Shaping a minibinder against DinB

The starting design is a helical minibinder of 77 residues, set against the damage-inducible protein DinB from Bacteroidota.

Target sequence: MITFIEAFKKELEDEAKETRRMLKQVPTDKNDWAPHPKSMKLGVLAIHLAEIPDMIEIALLKYKWDFAEMEWDPKEFKTSEELLGYFDSSLKNAFNALEKSSDDSLMNEWVMCSGEQICLKTTKWEAVRHAFGQNAHHRAQLGVYLRLLDIPIPGPYGPSADETESMVN

Starting binder sequence: SFYIVLSFLFWAVERAVDEGEDLDVTEDAAPDLYVYRYAGKGGSYDDLTDEQKEEVEDILDELVDAYEERKEAKRRQ

Computed backbone of the complex, before any changes:
Amino acid sequence: MITFIEAFKKELEDEAKETRRMLKQVPTDKNDWAPHPKSMKLGVLAIHLAEIPDMIEIALLKYKWDFAEMEWDPKEFKTSEELLGYFDSSLKNAFNALEKSSDDSLMNEWVMCSGEQICLKTTKWEAVRHAFGQNAHHRAQLGVYLRLLDIPIPGPYGPSADETESMVN
Amino acid sequence: SFYIVLSFLFWAVERAVDEGEDLDVTEDAAPDLYVYRYAGKGGSYDDLTDEQKEEVEDILDELVDAYEERKEAKRRQ
Repeated sequence: MITFIEAFKKELEDEAKETRRMLKQVPTDKNDWAPHPKSMKLGVLAIHLAEIPDMIEIALLKYKWDFAEMEWDPKEFKTSEELLGYFDSSLKNAFNALEKSSDDSLMNEWVMCSGEQICLKTTKWEAVRHAFGQNAHHRAQLGVYLRLLDIPIPGPYGPSADETESMVN
Repeated sequence: SFYIVLSFLFWAVERAVDEGEDLDVTEDAAPDLYVYRYAGKGGSYDDLTDEQKEEVEDILDELVDAYEERKEAKRRQ
């Protein structure tokens, strides 16, 4: 019987392959583009997607996340290598945290807070599941952005139209 | 990162609806998050630019909308 930690590692491996494929398609000269003034800009979305694996590290290695104590260091990228580097760094952090963890801790409480004020009470398990959901959601959002920019996209859960056309030729 | 914390605030909205709680904690936390981001620890809302204050108002509107939408969806079940 596979452990939950082993299942998380397998899912992270599979999802990371598809997320890397999508991130590779991000143009470096359109970071300020958005489909609507209220929508996240492309560069911001790409960085956010690249950093999502850090949520897994934070969930597993801490019992709380206090955003009043965070140091805010916004990231930018000018090259695809920089963007993929952020993803590889966050991915390494997530795998390292999974290596240090066991199923026994997954039902332990995890909180997000602002100083003394608790904003969210949940379990490490649910926080890790939330990170996987965020990855799938924002990867799909990125795919829509790239389609609107006429950039070919991969299909993470089946071939995209671009991939199907490539097969015919 | 900032957007990861923001995603957790939207998750907190869903949890509040599911547990029958109001939105007060999340509505207080969201402006604080933007103050921390733009003005740093020890800053205040008044330190934000008009454009940054508009971002705060937009996110508060989105949090309220998400709360009301989830309450309505739950009521129809």

The binder's first helix lies along a largely nonpolar surface that includes the target's M55, W65, M112 and L120. Its second helix covers the target's F67, W72 and C119, and the loop that follows reaches the target's E69. None of these binders has been made or tested, so every structure and outcome is computed rather than measured. Each trial is compared with the baseline, the best design so far, and a swap carries forward only when it yields a new baseline.

The binder's R15, in the first helix, rests on the target's L120, hydrogen-bonds to the K121 backbone and forms a salt bridge with E126. With R to K at position 15, is predicted binding increased, decreased or unchanged? Essentially unchanged, and the baseline stays. Lysine keeps L120 and the salt bridge but loses the backbone bond, while the binder's D32 gains a hydrogen bond to the target's S114. The positive charge seems to matter more than which residue supplies it.

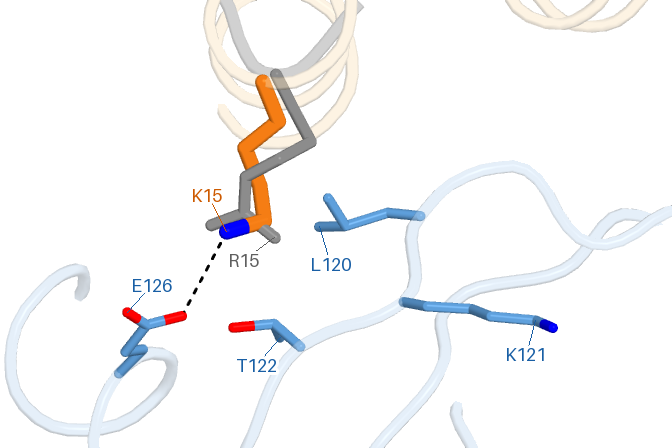
R to K at position 15, with the old side chain in gray, the new one in orange and the target's L120, K121, T122 and E126 in blue. These views use one predicted model apiece and draw its polar contacts as dashes; only those that persist from model to model count as bonds in the text.

The binder's K41, in the loop, forms a salt bridge with the target's E69. Is predicted binding up, down or flat after K to F at position 41? Far down. The variant has no reliable placement on the target. Phenylalanine cannot pair with a carboxylate, which may be part of the reason.

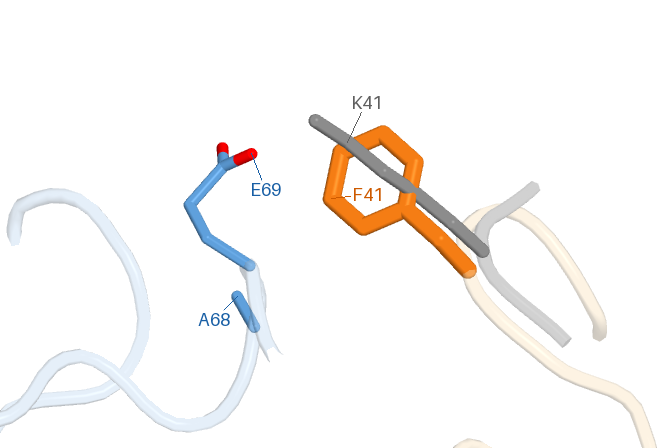
K to F at position 41, overlaid on the earlier pose, with the target's A68 and E69.

The binder's R37, in the second helix, only grazes the target's W72. Is the interaction predicted to be reinforced by R to Y at position 37? Yes, and this variant becomes the baseline. Y37 settles against W72, while the binder's Y36 gives up its own contact there. An aromatic ring probably suits the broad face of tryptophan better than the flexible arginine does here.

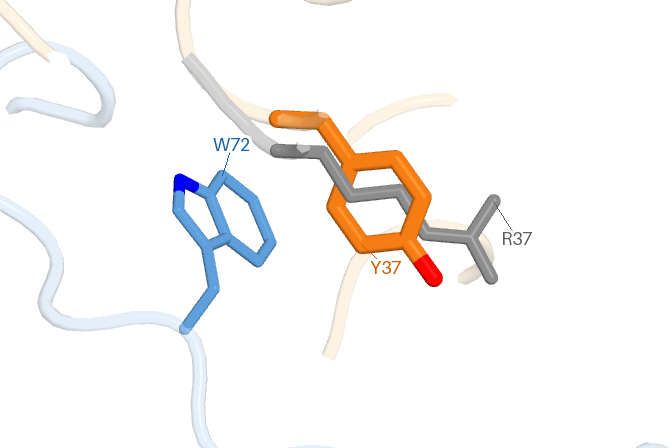
R to Y at position 37, with the target's W72.

The binder's A29, also in the second helix, lightly touches the target's F67, Q117 and C119. Is predicted binding preserved with A to S at position 29? No, it is greatly reduced, and no convincing pose emerges. Such light contacts hardly explain the drop, though serine favors helices less than alanine and its hydroxyl may lack a partner.

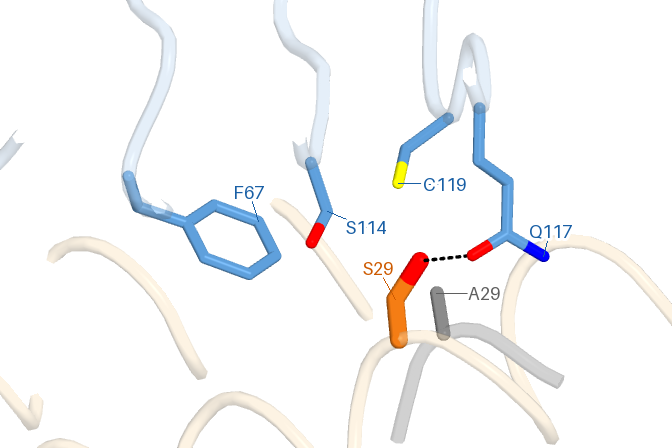
A to S at position 29, with the target's F67, S114, Q117 and C119.

One turn along, the binder's L33 sits against the target's F67 and W72. Does L to R at position 33 make a better binder in the prediction? No, a far worse one, whose position on the target is uncertain. Burying a long, charged side chain in this nonpolar patch is probably costly.

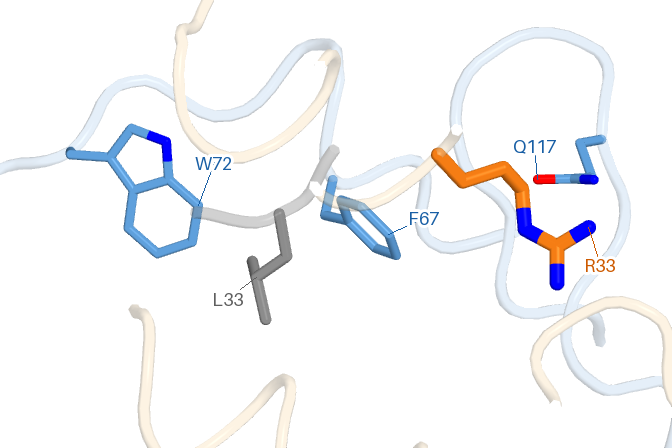
L to R at position 33, overlaid on the earlier pose, with the target's F67, W72 and Q117.

With L to M at position 33, replacing the same leucine against F67 and W72, is predicted binding increased, decreased or unchanged? Decreased. Methionine keeps F67 but misses W72. The binder's L9 also leaves the target's M112, and K41 loses its salt bridge to E69. Being nonpolar is apparently not enough, and leucine's shape may help seat the surrounding interface.

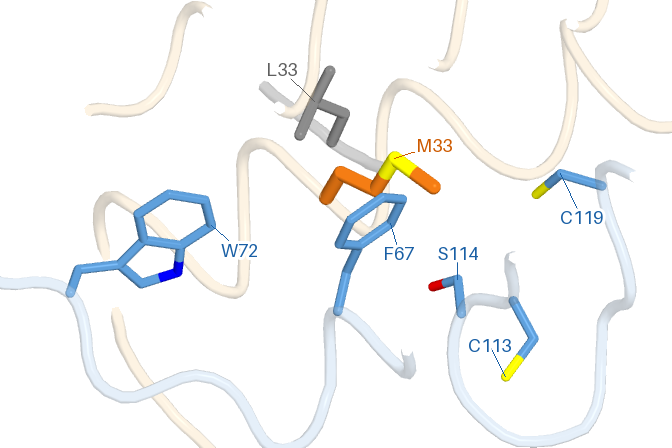
L to M at position 33, with the target's F67, W72, C113, S114 and C119.

Is predicted binding up, down or flat after K to L at position 41, where the binder's lysine pairs with the target's E69? Sharply down, with no dependable pose. Leucine fares as phenylalanine does, suggesting that the trouble lies in a nonpolar replacement and not just in a ring.

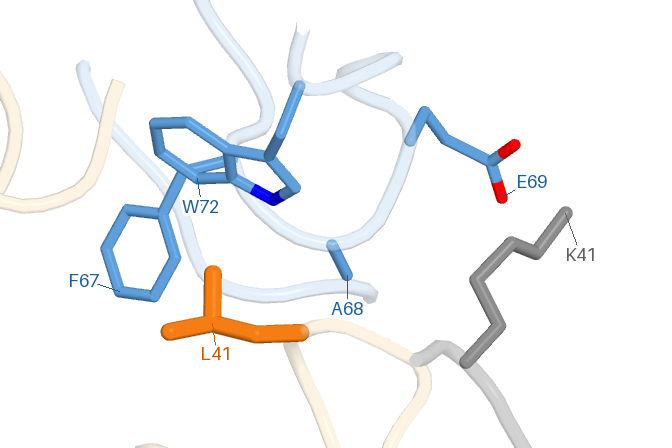
K to L at position 41, overlaid on the earlier pose, with the target's F67, A68, E69 and W72.

Is the interaction predicted to be reinforced by K to W at position 41, again replacing the partner of the target's E69? No, it is badly undermined, and the complex cannot be placed with confidence. All three replacements remove the charge, which points to a need for it. Yet the methionine variant at position 33 loses this salt bridge at less cost, so the bridge may not be the whole explanation.

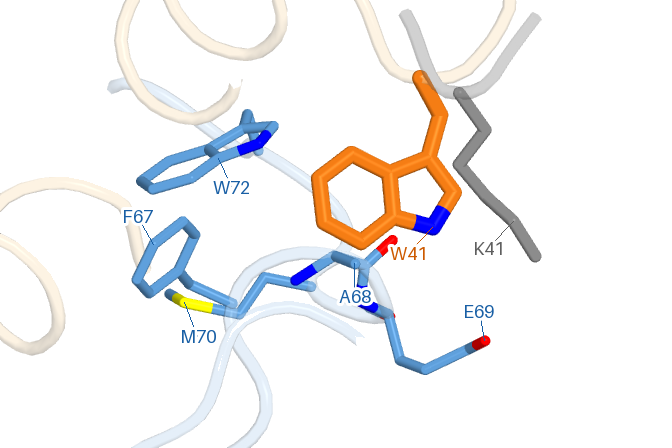
K to W at position 41, overlaid on the earlier pose, with the target's F67, A68, E69, M70 and W72.

The binder's R15 still touches the target's L120, the K121 backbone and E126. Is predicted binding preserved with R to H at position 15? No, it is reduced. Histidine keeps only L120. It is shorter and mostly uncharged at neutral pH, and since lysine is tolerated without the backbone bond, the missing salt bridge is the likelier cause.

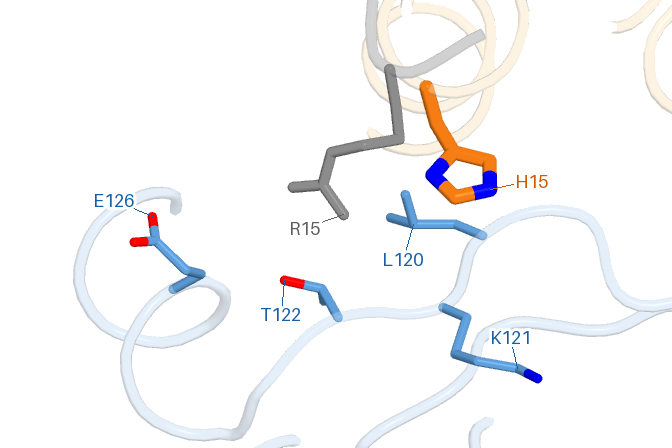
R to H at position 15, with the target's L120, K121, T122 and E126.

The binder's D32, in the second helix, just brushes the target's F67 and S114. Does D to I at position 32 give a better predicted binder? No, a worse one. Isoleucine comes no closer to either residue. The binder's Y36 regains W72 but loses its hydrogen bond to the target's S114, so the swap may disturb a useful polar contact while burying little.

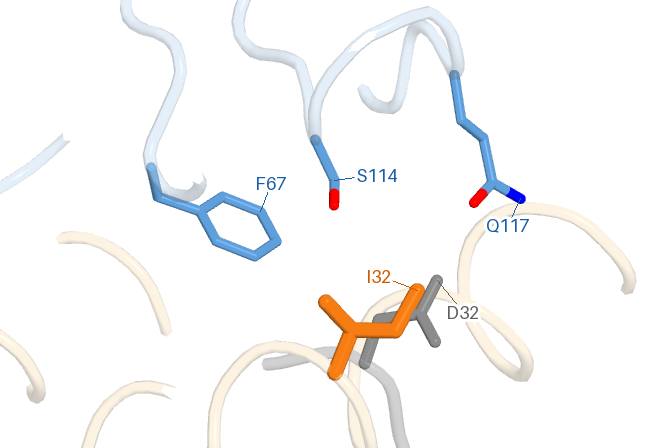
D to I at position 32, with the target's F67, S114 and Q117.

The binder's L33 lies on the target's F67 and W72, and its Y37 on W72. With L to V at position 33 and Y to F at position 37 together, is predicted binding increased, decreased or unchanged? Decreased. F37 holds on to W72, but V33 reaches only F67, and the binder's L9 and K41 lose M112 and E69. These losses echo methionine at position 33, though the pairing prevents blaming either swap alone.

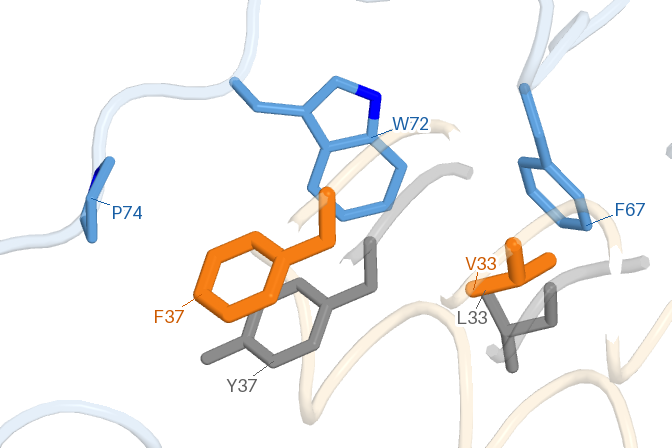
L to V at position 33 and Y to F at position 37, with the target's F67, W72 and P74.

The binder's A12, in the first helix, rests on the target's L120, while D28, in the second, skims the target's Q117. Is predicted binding up, down or flat after A to M at position 12 plus D to Y at position 28? Far down, with no trustworthy pose. Both swaps add bulk, so crowding is plausible, but their effects cannot be separated.

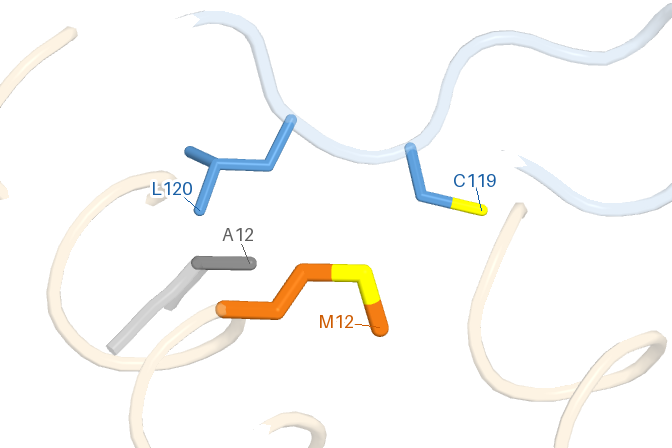
A to M at position 12, with the target's C119 and L120.

The binder's W11, in the first helix, spreads over the target's L120, T122, E126, A127 and H130. Is the interaction predicted to be reinforced by W to L at position 11? Yes, and this variant is the new baseline. Leucine keeps only L120 and H130. However, the binder's S7 now hydrogen-bonds to the target's H130 and fits against Q134, and its V5 reaches M112. A smaller side chain may let the whole helix sit better.

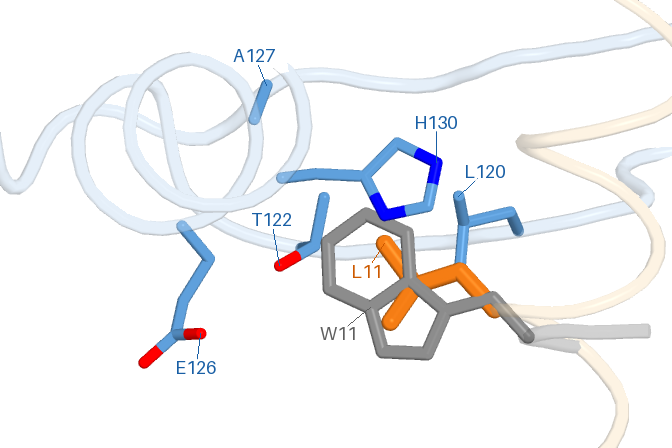
W to L at position 11, with the target's L120, T122, E126, A127 and H130.

Near the start of that helix, the binder's Y3 covers the target's M40, V44 and H48. Is predicted binding preserved with Y to D at position 3? No, it is reduced. Aspartate retains only H48, and the binder's V5 slips off M112. A short, charged side chain probably cannot replace a ring over methionine and valine.

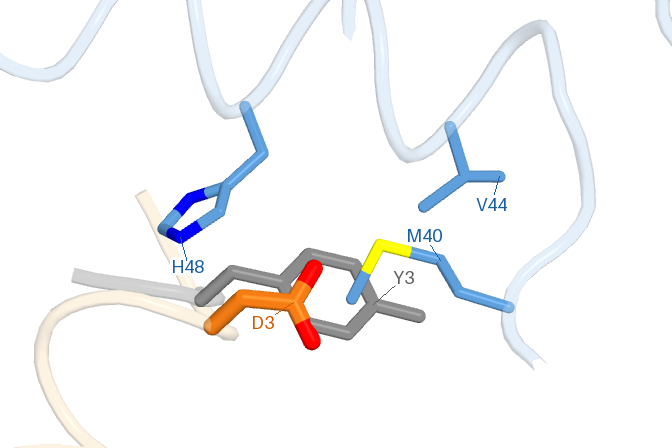
Y to D at position 3, with the target's M40, V44 and H48.

The binder's L11 now meets the target's L120 and H130. Does L to M at position 11 make a better binder in the prediction? No, it is about the same, so leucine stays. Methionine touches the same residues, suggesting that this site accepts medium-sized nonpolar side chains of differing shape.

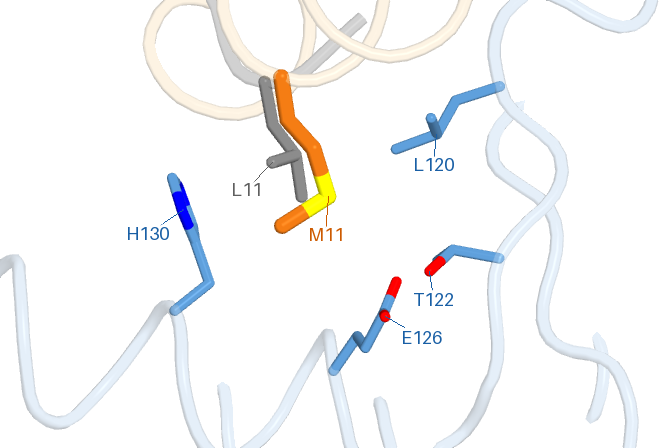
L to M at position 11, with the target's L120, T122, E126 and H130.

In the middle of the first helix, the binder's F8 nestles among the target's M55, W65, W110, M112, L120, A127 and H130, and its L9 touches M112. With F to L at position 8 and L to Q at position 9, is predicted binding increased, decreased or unchanged? Greatly decreased, leaving the pose in doubt. A smaller residue could underfill the pocket, and glutamine brings polarity to a nonpolar contact. Either or both may be responsible.

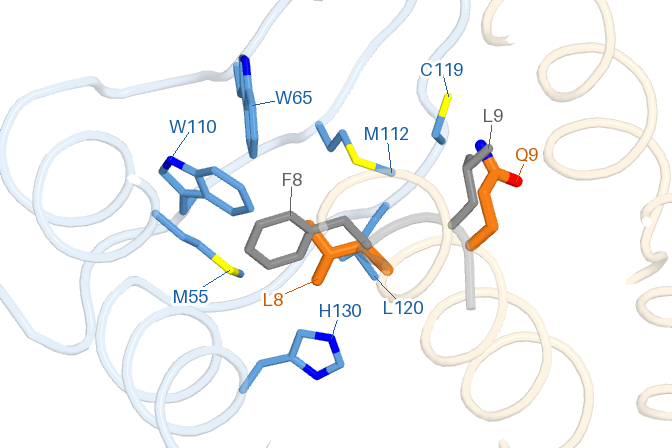
F to L at position 8 and L to Q at position 9, with the target's M55, W65, W110, M112, C119, L120 and H130.

The binder's V5, in the first helix, lies against the target's W65, F67 and M112, while R15 touches L120 and pairs with E126. Is predicted binding up, down or flat after V to T at position 5 plus R to K at position 15? Up, and both swaps enter the baseline. T5 hydrogen-bonds to W65 while keeping F67 and M112. K15 keeps L120 and the salt bridge, and also lies against E126. Elsewhere, the binder's I4 gains the target's I58 and S7 hydrogen-bonds to Q134, while I4 and F8 leave W65 and Y37 leaves the target's P74. Threonine adds a hydroxyl to a valine-like shape, which may help. Lysine alone is neutral in the starting design, but neither swap is isolated in this one.

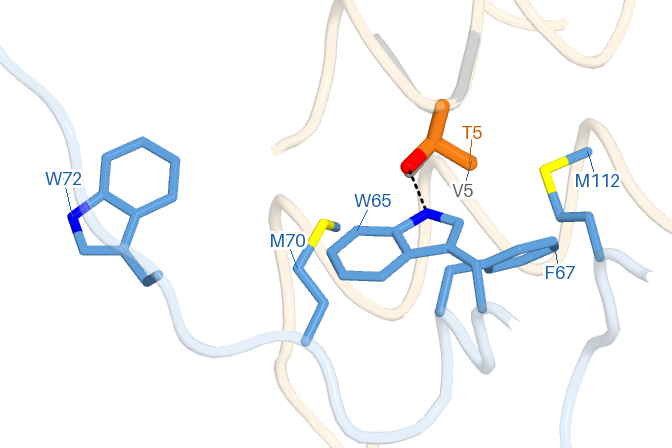
V to T at position 5, with the target's W65, F67, M70, W72 and M112.

This last baseline is the best design overall, carrying T5, L11, K15 and Y37. It is predicted to bind far better than the start, with a confidently modelled interface.

Final binder sequence: SFYITLSFLFLAVEKAVDEGEDLDVTEDAAPDLYVYYYAGKGGSYDDLTDEQKEEVEDILDELVDAYEERKEAKRRQ

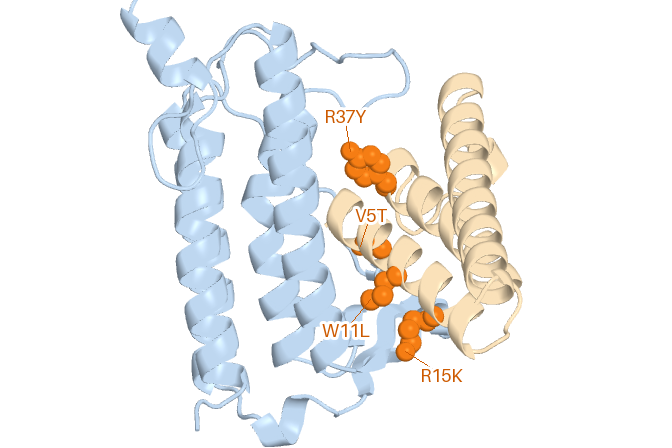
The whole final complex, with the target in pale blue, the binder in pale orange and the side chains that differ from the start as orange spheres.

What does this target want from a binder? Along the first helix, the predictions favor an aromatic residue at position 3 over the target's M40 and V44, and a medium-sized nonpolar one at position 11 against L120 and H130. The binder's F8 fills the central pocket, with I4, L9 and A12 making nonpolar contacts around it, though none of these is tested alone. Small hydroxyl-bearing residues at positions 5 and 7 supply hydrogen bonds to the target's W65, H130 and Q134.

Along the second helix, they favor alanine at position 29, leucine at 33 against the target's F67, and tyrosine at 37 against W72, with Y36 hydrogen-bonded to S114. They also favor long, positively charged side chains at positions 15 and 41, facing the target's E126 and E69.

The predictions argue against removing those charges, putting charged or polar residues at positions 3, 29 or 33, replacing D32 with isoleucine, or enlarging positions 12 and 28 together. As position 11 suggests, the side chain that touches the most target surface is not always the best fit.